Reshaping a nanobody against a PTS EIIA domain

The target was a PTS EIIA type-2 domain-containing protein from Bacillota, possibly a single domain of it: MVTSILDIQHIAFDSSVTTKDEALQFIADFAKEKEIVKSAKTYYKGLKKREQEVTTGFKSSIAIPHCKHKTVKKPALMLVKFTNPIEWESMDHQPVHMTFALAIPEGKNQEHLTLLSTISRALIDETFTKSIIEAATAEELHATIQNKLLAQSD

The starting binder was a 123-residue nanobody: QVQLQESGGGLVQPGGSLRLSCAASGFTISDDVMNWVRQAPGEGREWVSSIVPDGSRTYYADSVKGRFTIARDNVKNTLYLLMDSLKSDDTAVYYCARELLPIPGSVDDMESWGQGTQVTVSS

Structure prediction before any mutation:
Amino acid sequence: MVTSILDIQHIAFDSSVTTKDEALQFIADFAKEKEIVKSAKTYYKGLKKREQEVTTGFKSSIAIPHCKHKTVKKPALMLVKFTNPIEWESMDHQPVHMTFALAIPEGKNQEHLTLLSTISRALIDETFTKSIIEAATAEELHATIQNKLLAQSD
Amino acid sequence: QVQLQESGGGLVQPGGSLRLSCAASGFTISDDVMNWVRQAPGEGREWVSSIVPDGSRTYYADSVKGRFTIARDNVKNTLYLLMDSLKSDDTAVYYCARELLPIPGSVDDMESWGQGTQVTVSS
């Protein structure tokens, strides 16, 4: 169940984005391309609105951009790694290189609460976050995350 | 078994001050982003303030900036909201809430809620 949330096809690398707005646009376009959302434009606006409430920048070079939106078809995790540092007003005052982008459909259901809780538990493990930042390929990222999530699901 | 218990509310005059407390039991707050949220009669929930686990960053809604101060004491497992210069618009039930993600949160992302404490600012 939890391991089905991260599809290796939902992992992307980018070398051209330099700003948070560009990163959110990239994520929205990626979500549409992978048919996670119905509309890239609407999802991008949702991501911006959530970001304007309060930063989604975490620490360890990670941000967690997300929004709950009717354009989202089903809950999904997208991983996007950025070559360029991106200012995200993170908790540790450092730039971001990795996003755990969460697509959350409207409505209450156990599935998206489980997704949020599972990702949260993984991200507080600094050994895991270091491994994620150092990973160089989608296969390496996918395997690292899969192993962590399986170890947590007991 | 996770419980959050708010206290410190009451009736105050405009311009007055209150200090709210939230005691956590069944978990330790030291690894969590913690939040204050309020709900006025007939209104939806409104995010008020967040504080990161180590207390190094705090966040406030525009409506309370400069008047409210969030604080935490991880040793006592307790969250605080210091409210100064209270206005009638601050009348609401105030809740503390645990964040599901390890970042400052939206109300929709919050996992656990206390029963709340009533703040009434009478004009």

Residues are numbered sequentially along each chain, not by an antibody scheme. All structures and binding effects described here were computed, and none was measured.

The site combined the target's strand residues H66 and L102, loop residues such as V54, T56, F58, I64 and M91, and helical residues including R50, L116 and S120. The nanobody's third binding loop, CDR3, covered most of it, while CDR2 met target V54, M91 and H93. Each step changed the parent, meaning the best design so far.

Step 1 made P104Q + D108W in CDR3. P104 had rested against target V54 and M91, its backbone hydrogen-bonded to R50, while D108 had grazed target K68. With these changes, the binder was predicted to grip the target worse. No reliable pose emerged to explain why, though losing proline may have loosened the loop. The starting design remained the parent.

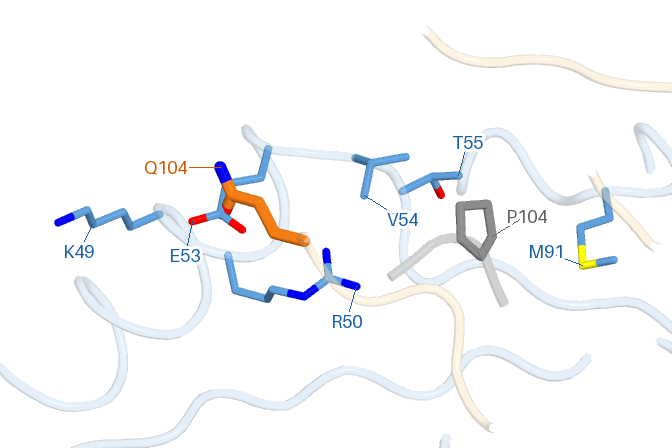
P104Q laid onto the parent's pose near target R50, V54 and M91, with the old side chain gray, the new one orange and target residues blue. Dashes in these pictures mark polar contacts in a single prediction; only those that persist from model to model count as bonds in the text.

Step 2 tried P102A + P104M. P102 had nestled among target F58, I64, S120 and L123, and P104 beside R50, V54 and M91. The mutant's predicted binding was diminished. It could not be placed with confidence; removing both prolines plausibly cost CDR3 some rigidity.

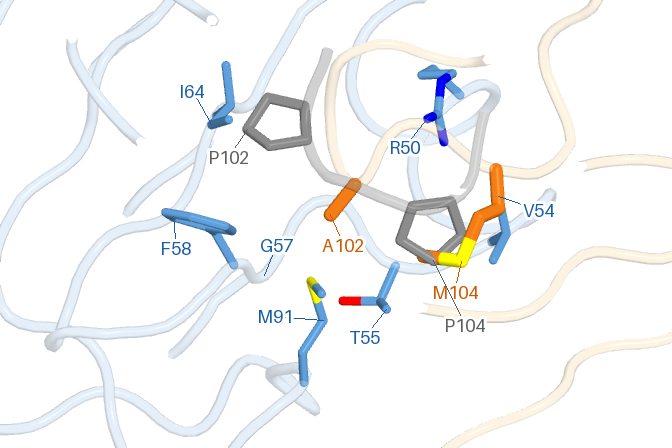
P102A + P104M laid onto the parent's pose, with target V54, F58, I64 and M91.

Step 3 was I103R + S106E. I103 had lain against target T56, F58 and I64, and S106 against target R50. Against the parent, the variant lost on predicted affinity. Its pose was uncertain, but burying arginine in a largely nonpolar patch would probably be costly.

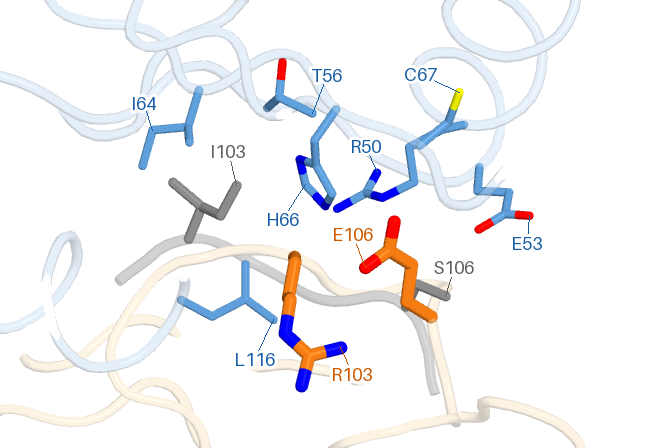
I103R + S106E laid onto the parent's pose, with target R50, E53, T56 and I64.

Step 4 paired P102E + G105A, changing the proline beside target F58 and I64 and a glycine that had brushed target R50 and V54. What followed was a decline in computed binding. There was no dependable pose, and either the added charge or the extra methyl group could have been responsible.

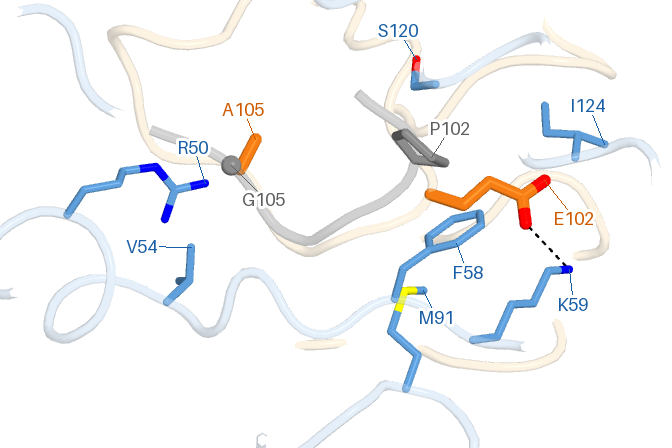
P102E + G105A with target R50, V54, F58 and S120.

Step 5 made Y59N + S106G. Y59, in CDR2, had leaned on target V54, and S106 on target R50. With this pair, the binder gripped worse in the model. Its placement was unresolved, though both smaller residues offered less surface for packing.

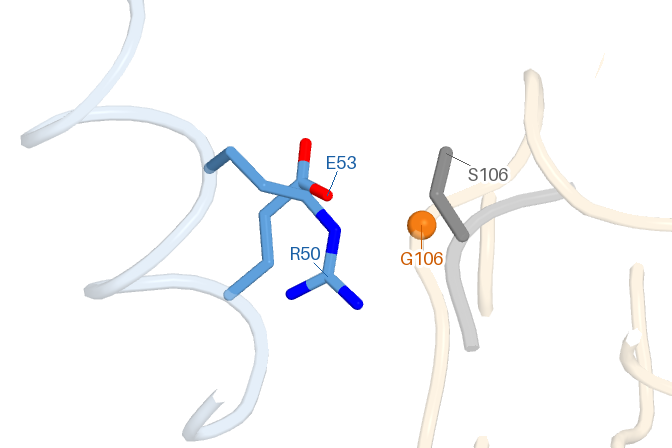
S106G with target R50 and E53.

Step 6 tried I29F + R57Y. I29, in CDR1, had made no lasting target contact, while R57, in CDR2, had hydrogen-bonded to target H93. Predicted binding was enhanced, and this mutant became the parent. Y57 lay against target M91, binder S106 gained contact with target E53, and F29 still had no steady partner. The new packing may have helped, or F29 may have acted indirectly; the pair could not separate these.

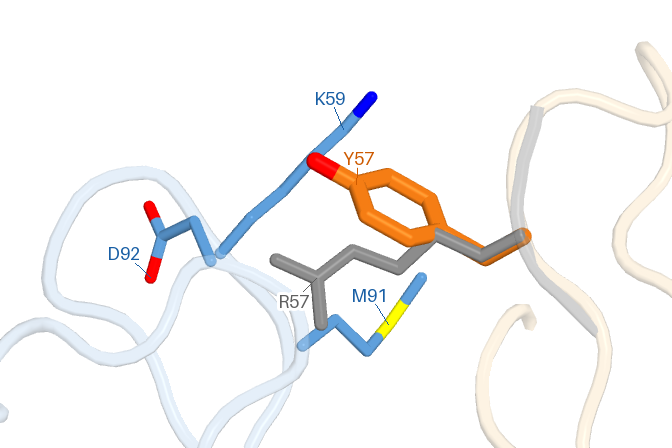
R57Y near target K59, M91 and D92, with the old binder laid onto the new pose.

Step 7 was F29I + L100V. F29 had stayed off the interface, whereas L100 had touched target L113, L116 and S117, with a backbone hydrogen bond to S120. The variant lost to the parent on predicted affinity. V100 kept all of these except L113. Valine's shorter reach was a possible cause, as was the reversal at position 29.

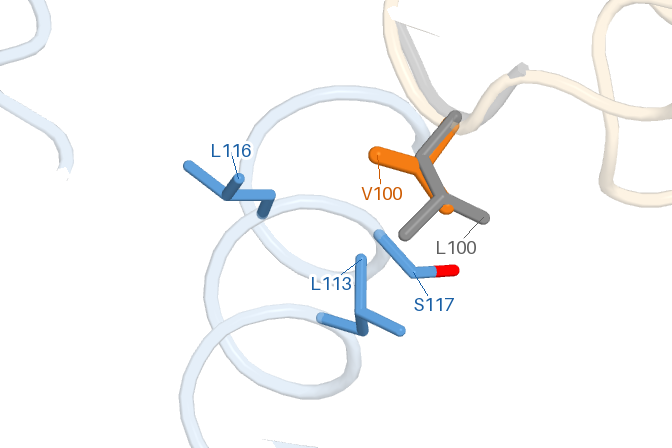
L100V with target L113, L116 and S117.

Step 8 introduced P102Q alone, where proline had fitted against target F58, I64 and S120. The result was a decline in modelled binding. Q102 retained only S120, while binder L100 lost target L116 and binder L101 lost target L102. The compact, nonpolar ring apparently both filled its own niche and positioned its neighbours.

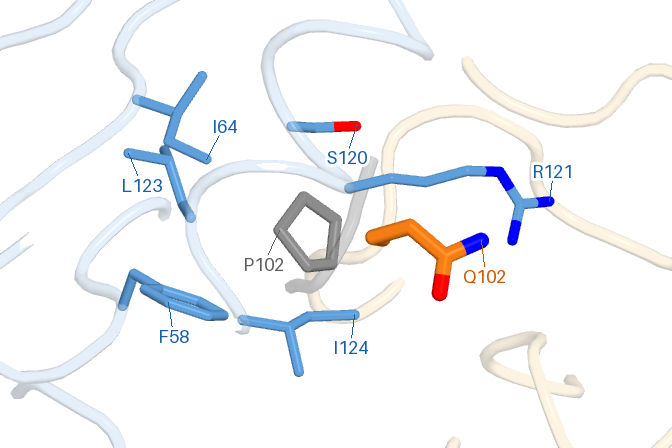
P102Q with target F58, I64, S120 and L123.

Step 9 made G105K + V107A. G105 had only skimmed target R50 and V54, and V107 target E53. With these changes, the predicted grip was far worse. No trustworthy pose was found. Lysine may have crowded the turn or repelled target R50, though V107A could also have contributed.

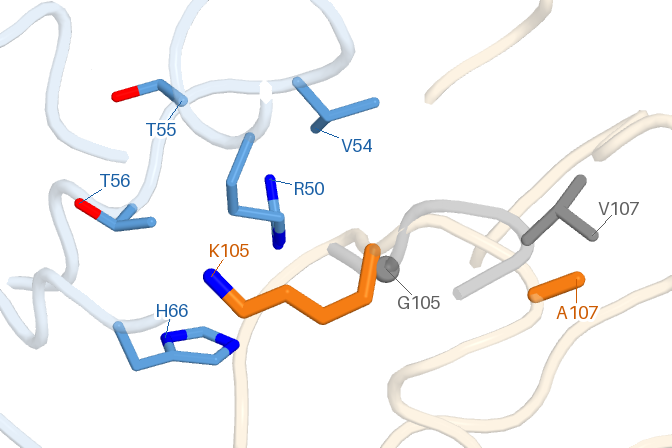
G105K + V107A with target R50, V54, T55 and H66.

Step 10 tested P104Y, replacing a proline that had touched target V54 and hydrogen-bonded through its backbone to R50. The mutant's computed binding was greatly diminished. Y104 contacted target V54 and M91, but the R50 bond disappeared, as did binder S106's contact with target E53. Proline probably held a backbone shape that extra side-chain surface could not replace, which also fitted the glutamine and methionine variants.

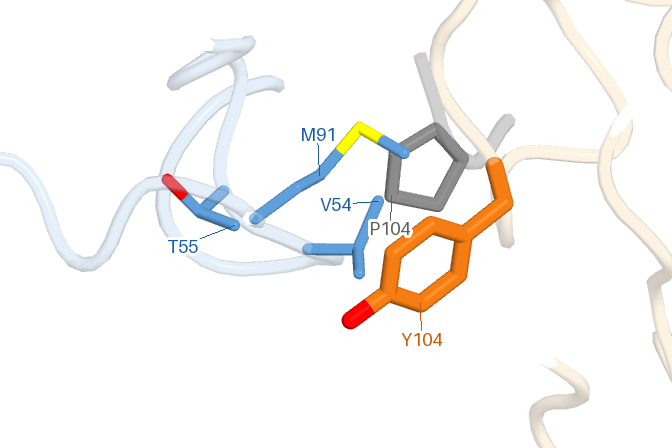
P104Y with target V54, T55 and M91.

Step 11 was I103K, at the isoleucine seated among target T56, F58 and I64. Against the parent, this variant lost heavily on predicted affinity. It had no convincing pose, but the lone change suggested, in keeping with the arginine variant, that this patch tolerated a long, charged side chain poorly.

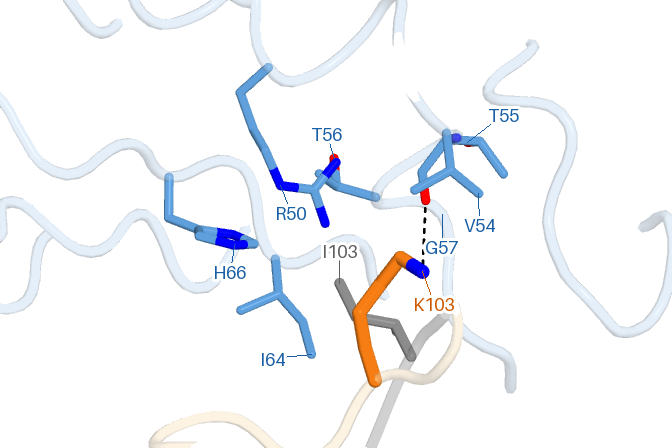
I103K with target R50, T56, I64 and H66.

Step 12 combined V52R + D109H. V52, in CDR2, had rested on target M91. D109, in CDR3, had formed a salt bridge with target R50 and both touched and hydrogen-bonded to H66. Introducing the pair brought a decline in predicted binding. The pose shifted, with R52 bonding to the backbone of target E89 and H109 just reaching target S117. Binder Y57, L100 and S106 lost target M91, L116 and E53, respectively. Either the broken charge pair or the bulky arginine could have displaced the binder.

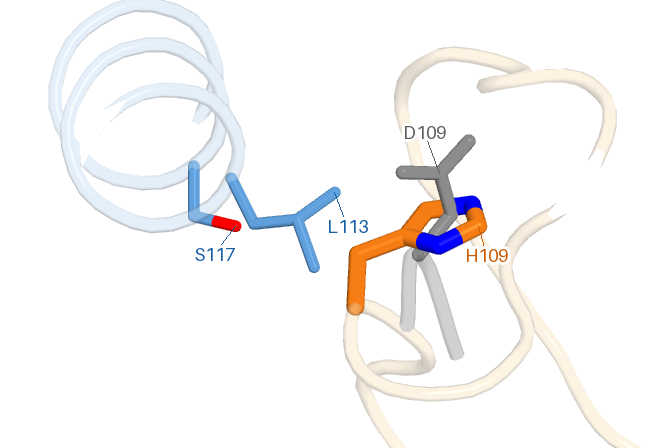
D109H near target L113 and S117, with the old binder laid onto the new pose.

Step 13 made Y59V + G105W. In this parent, Y59 had made only glancing contact with target M91, and G105 with target R50 and V54. So changed, the binder was expected to grip far worse. Its position could not be settled. Every replacement of G105 had accompanied a loss, hinting at a tight turn, but none had been tested alone.

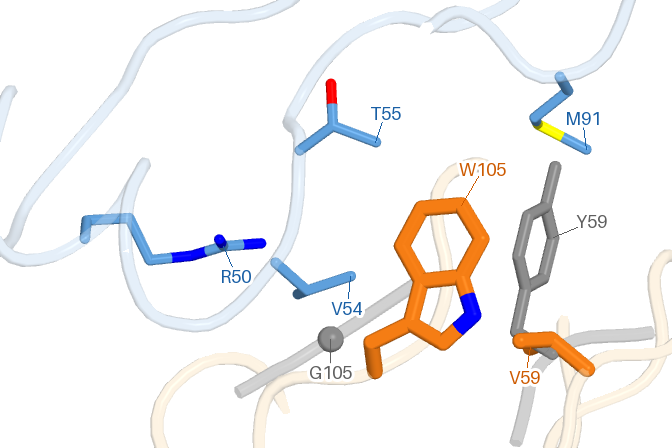
Y59V + G105W with target R50, V54, T55 and M91.

Step 14 tried I103M, again at the residue facing target T56, F58 and I64. Modelled binding of the mutant was diminished. M103 kept T56 and I64 but lost F58. Staying nonpolar cost less than lysine had, yet isoleucine's branched shape seemed to fit better than a flexible, unbranched chain.

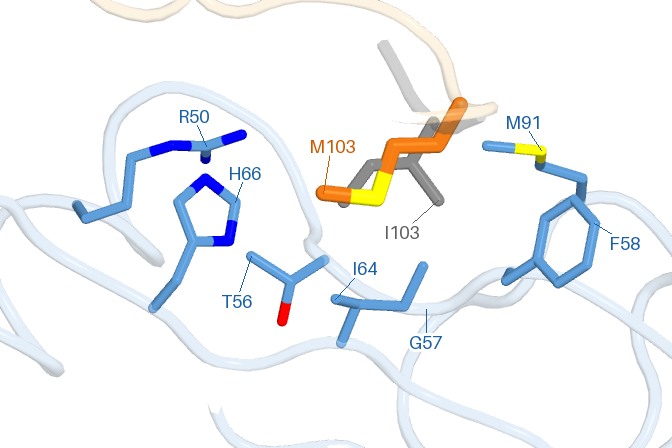
I103M with target T56, F58 and I64.

Step 15 was E111I, late in CDR3, where glutamate had lain against target L113. The variant won on predicted affinity and became the parent. I111 scarcely touched L113, so the contacts did not explain the gain. Removing a charge from beside a leucine may have helped.

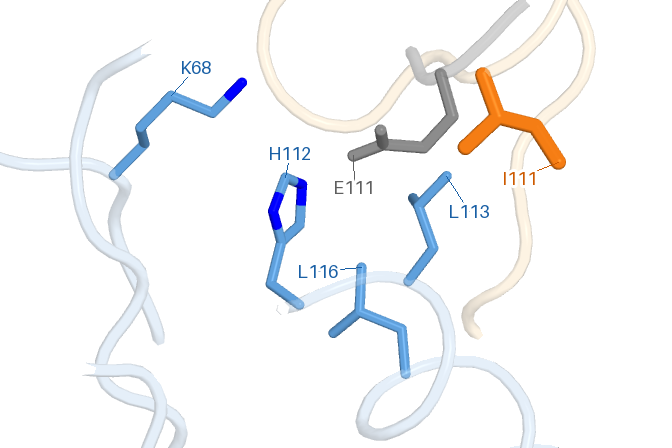
E111I with target K68, H112, L113 and L116.

Step 16 introduced Y57R + L100I. Y57 had touched target M91 and bonded to its backbone, while L100 had met target L116 and S117, with a backbone bond to S120. The result was an improvement in predicted binding, and both changes were kept. R57 stretched along target E89, S90, M91 and H93, hydrogen-bonding to H93 and the S90 backbone. I100 held leucine's contacts and added target L113. Binder V33 gained target M91, binder P102 gained target I124, and binder Y59 bonded to the target's E89 backbone, although binder S106 lost a bond to target R50 and its packing with E53. Both loops seemed better seated, but neither change could take sole credit.

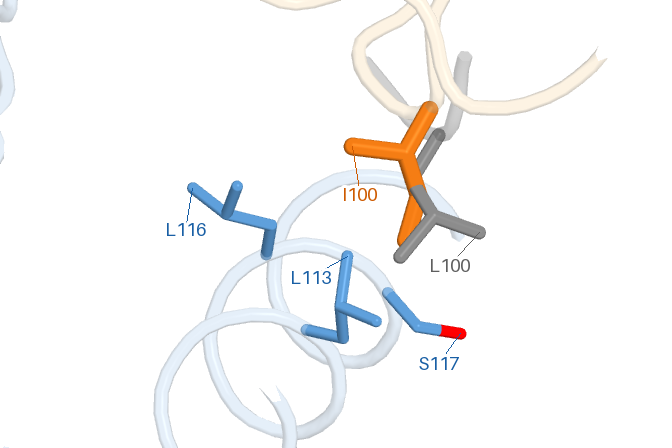
L100I with target L113, L116 and S117.

The best design overall carried I29F + L100I + E111I, with R57 restored, and was predicted to bind far better than the start, with a confidently modelled interface.

Its sequence was: QVQLQESGGGLVQPGGSLRLSCAASGFTFSDDVMNWVRQAPGEGREWVSSIVPDGSRTYYADSVKGRFTIARDNVKNTLYLLMDSLKSDDTAVYYCAREILPIPGSVDDMISWGQGTQVTVSS

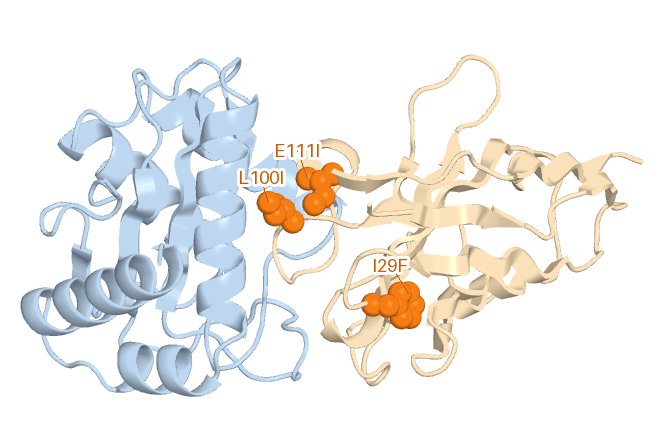
The whole final complex, with the target pale blue, the binder pale orange and side chains that differ from the start as orange spheres.

The predictions favored a nonpolar, precisely shaped CDR3 core at binder positions 100 to 104. I100 lay along target L113, L116 and S117, and L101, never varied, reached target I64, H66, L102 and L116. Single changes supported proline at 102 and isoleucine at 103, both against target F58 and I64, and proline at 104, with its backbone bond to target R50.

Around that core, the favored binder kept an acidic D109 for target R50 and H66, a small G105 and S106, and V52, R57 and Y59 along the target loop around M91. Evidence for these, as for F29 and I100, came only from paired changes, whereas isoleucine at 111 outperformed glutamate on its own. The predictions argued against charged or polar side chains in the core and against replacing either proline, and more tentatively against adding bulk at 105 or giving up the salt bridge at 109.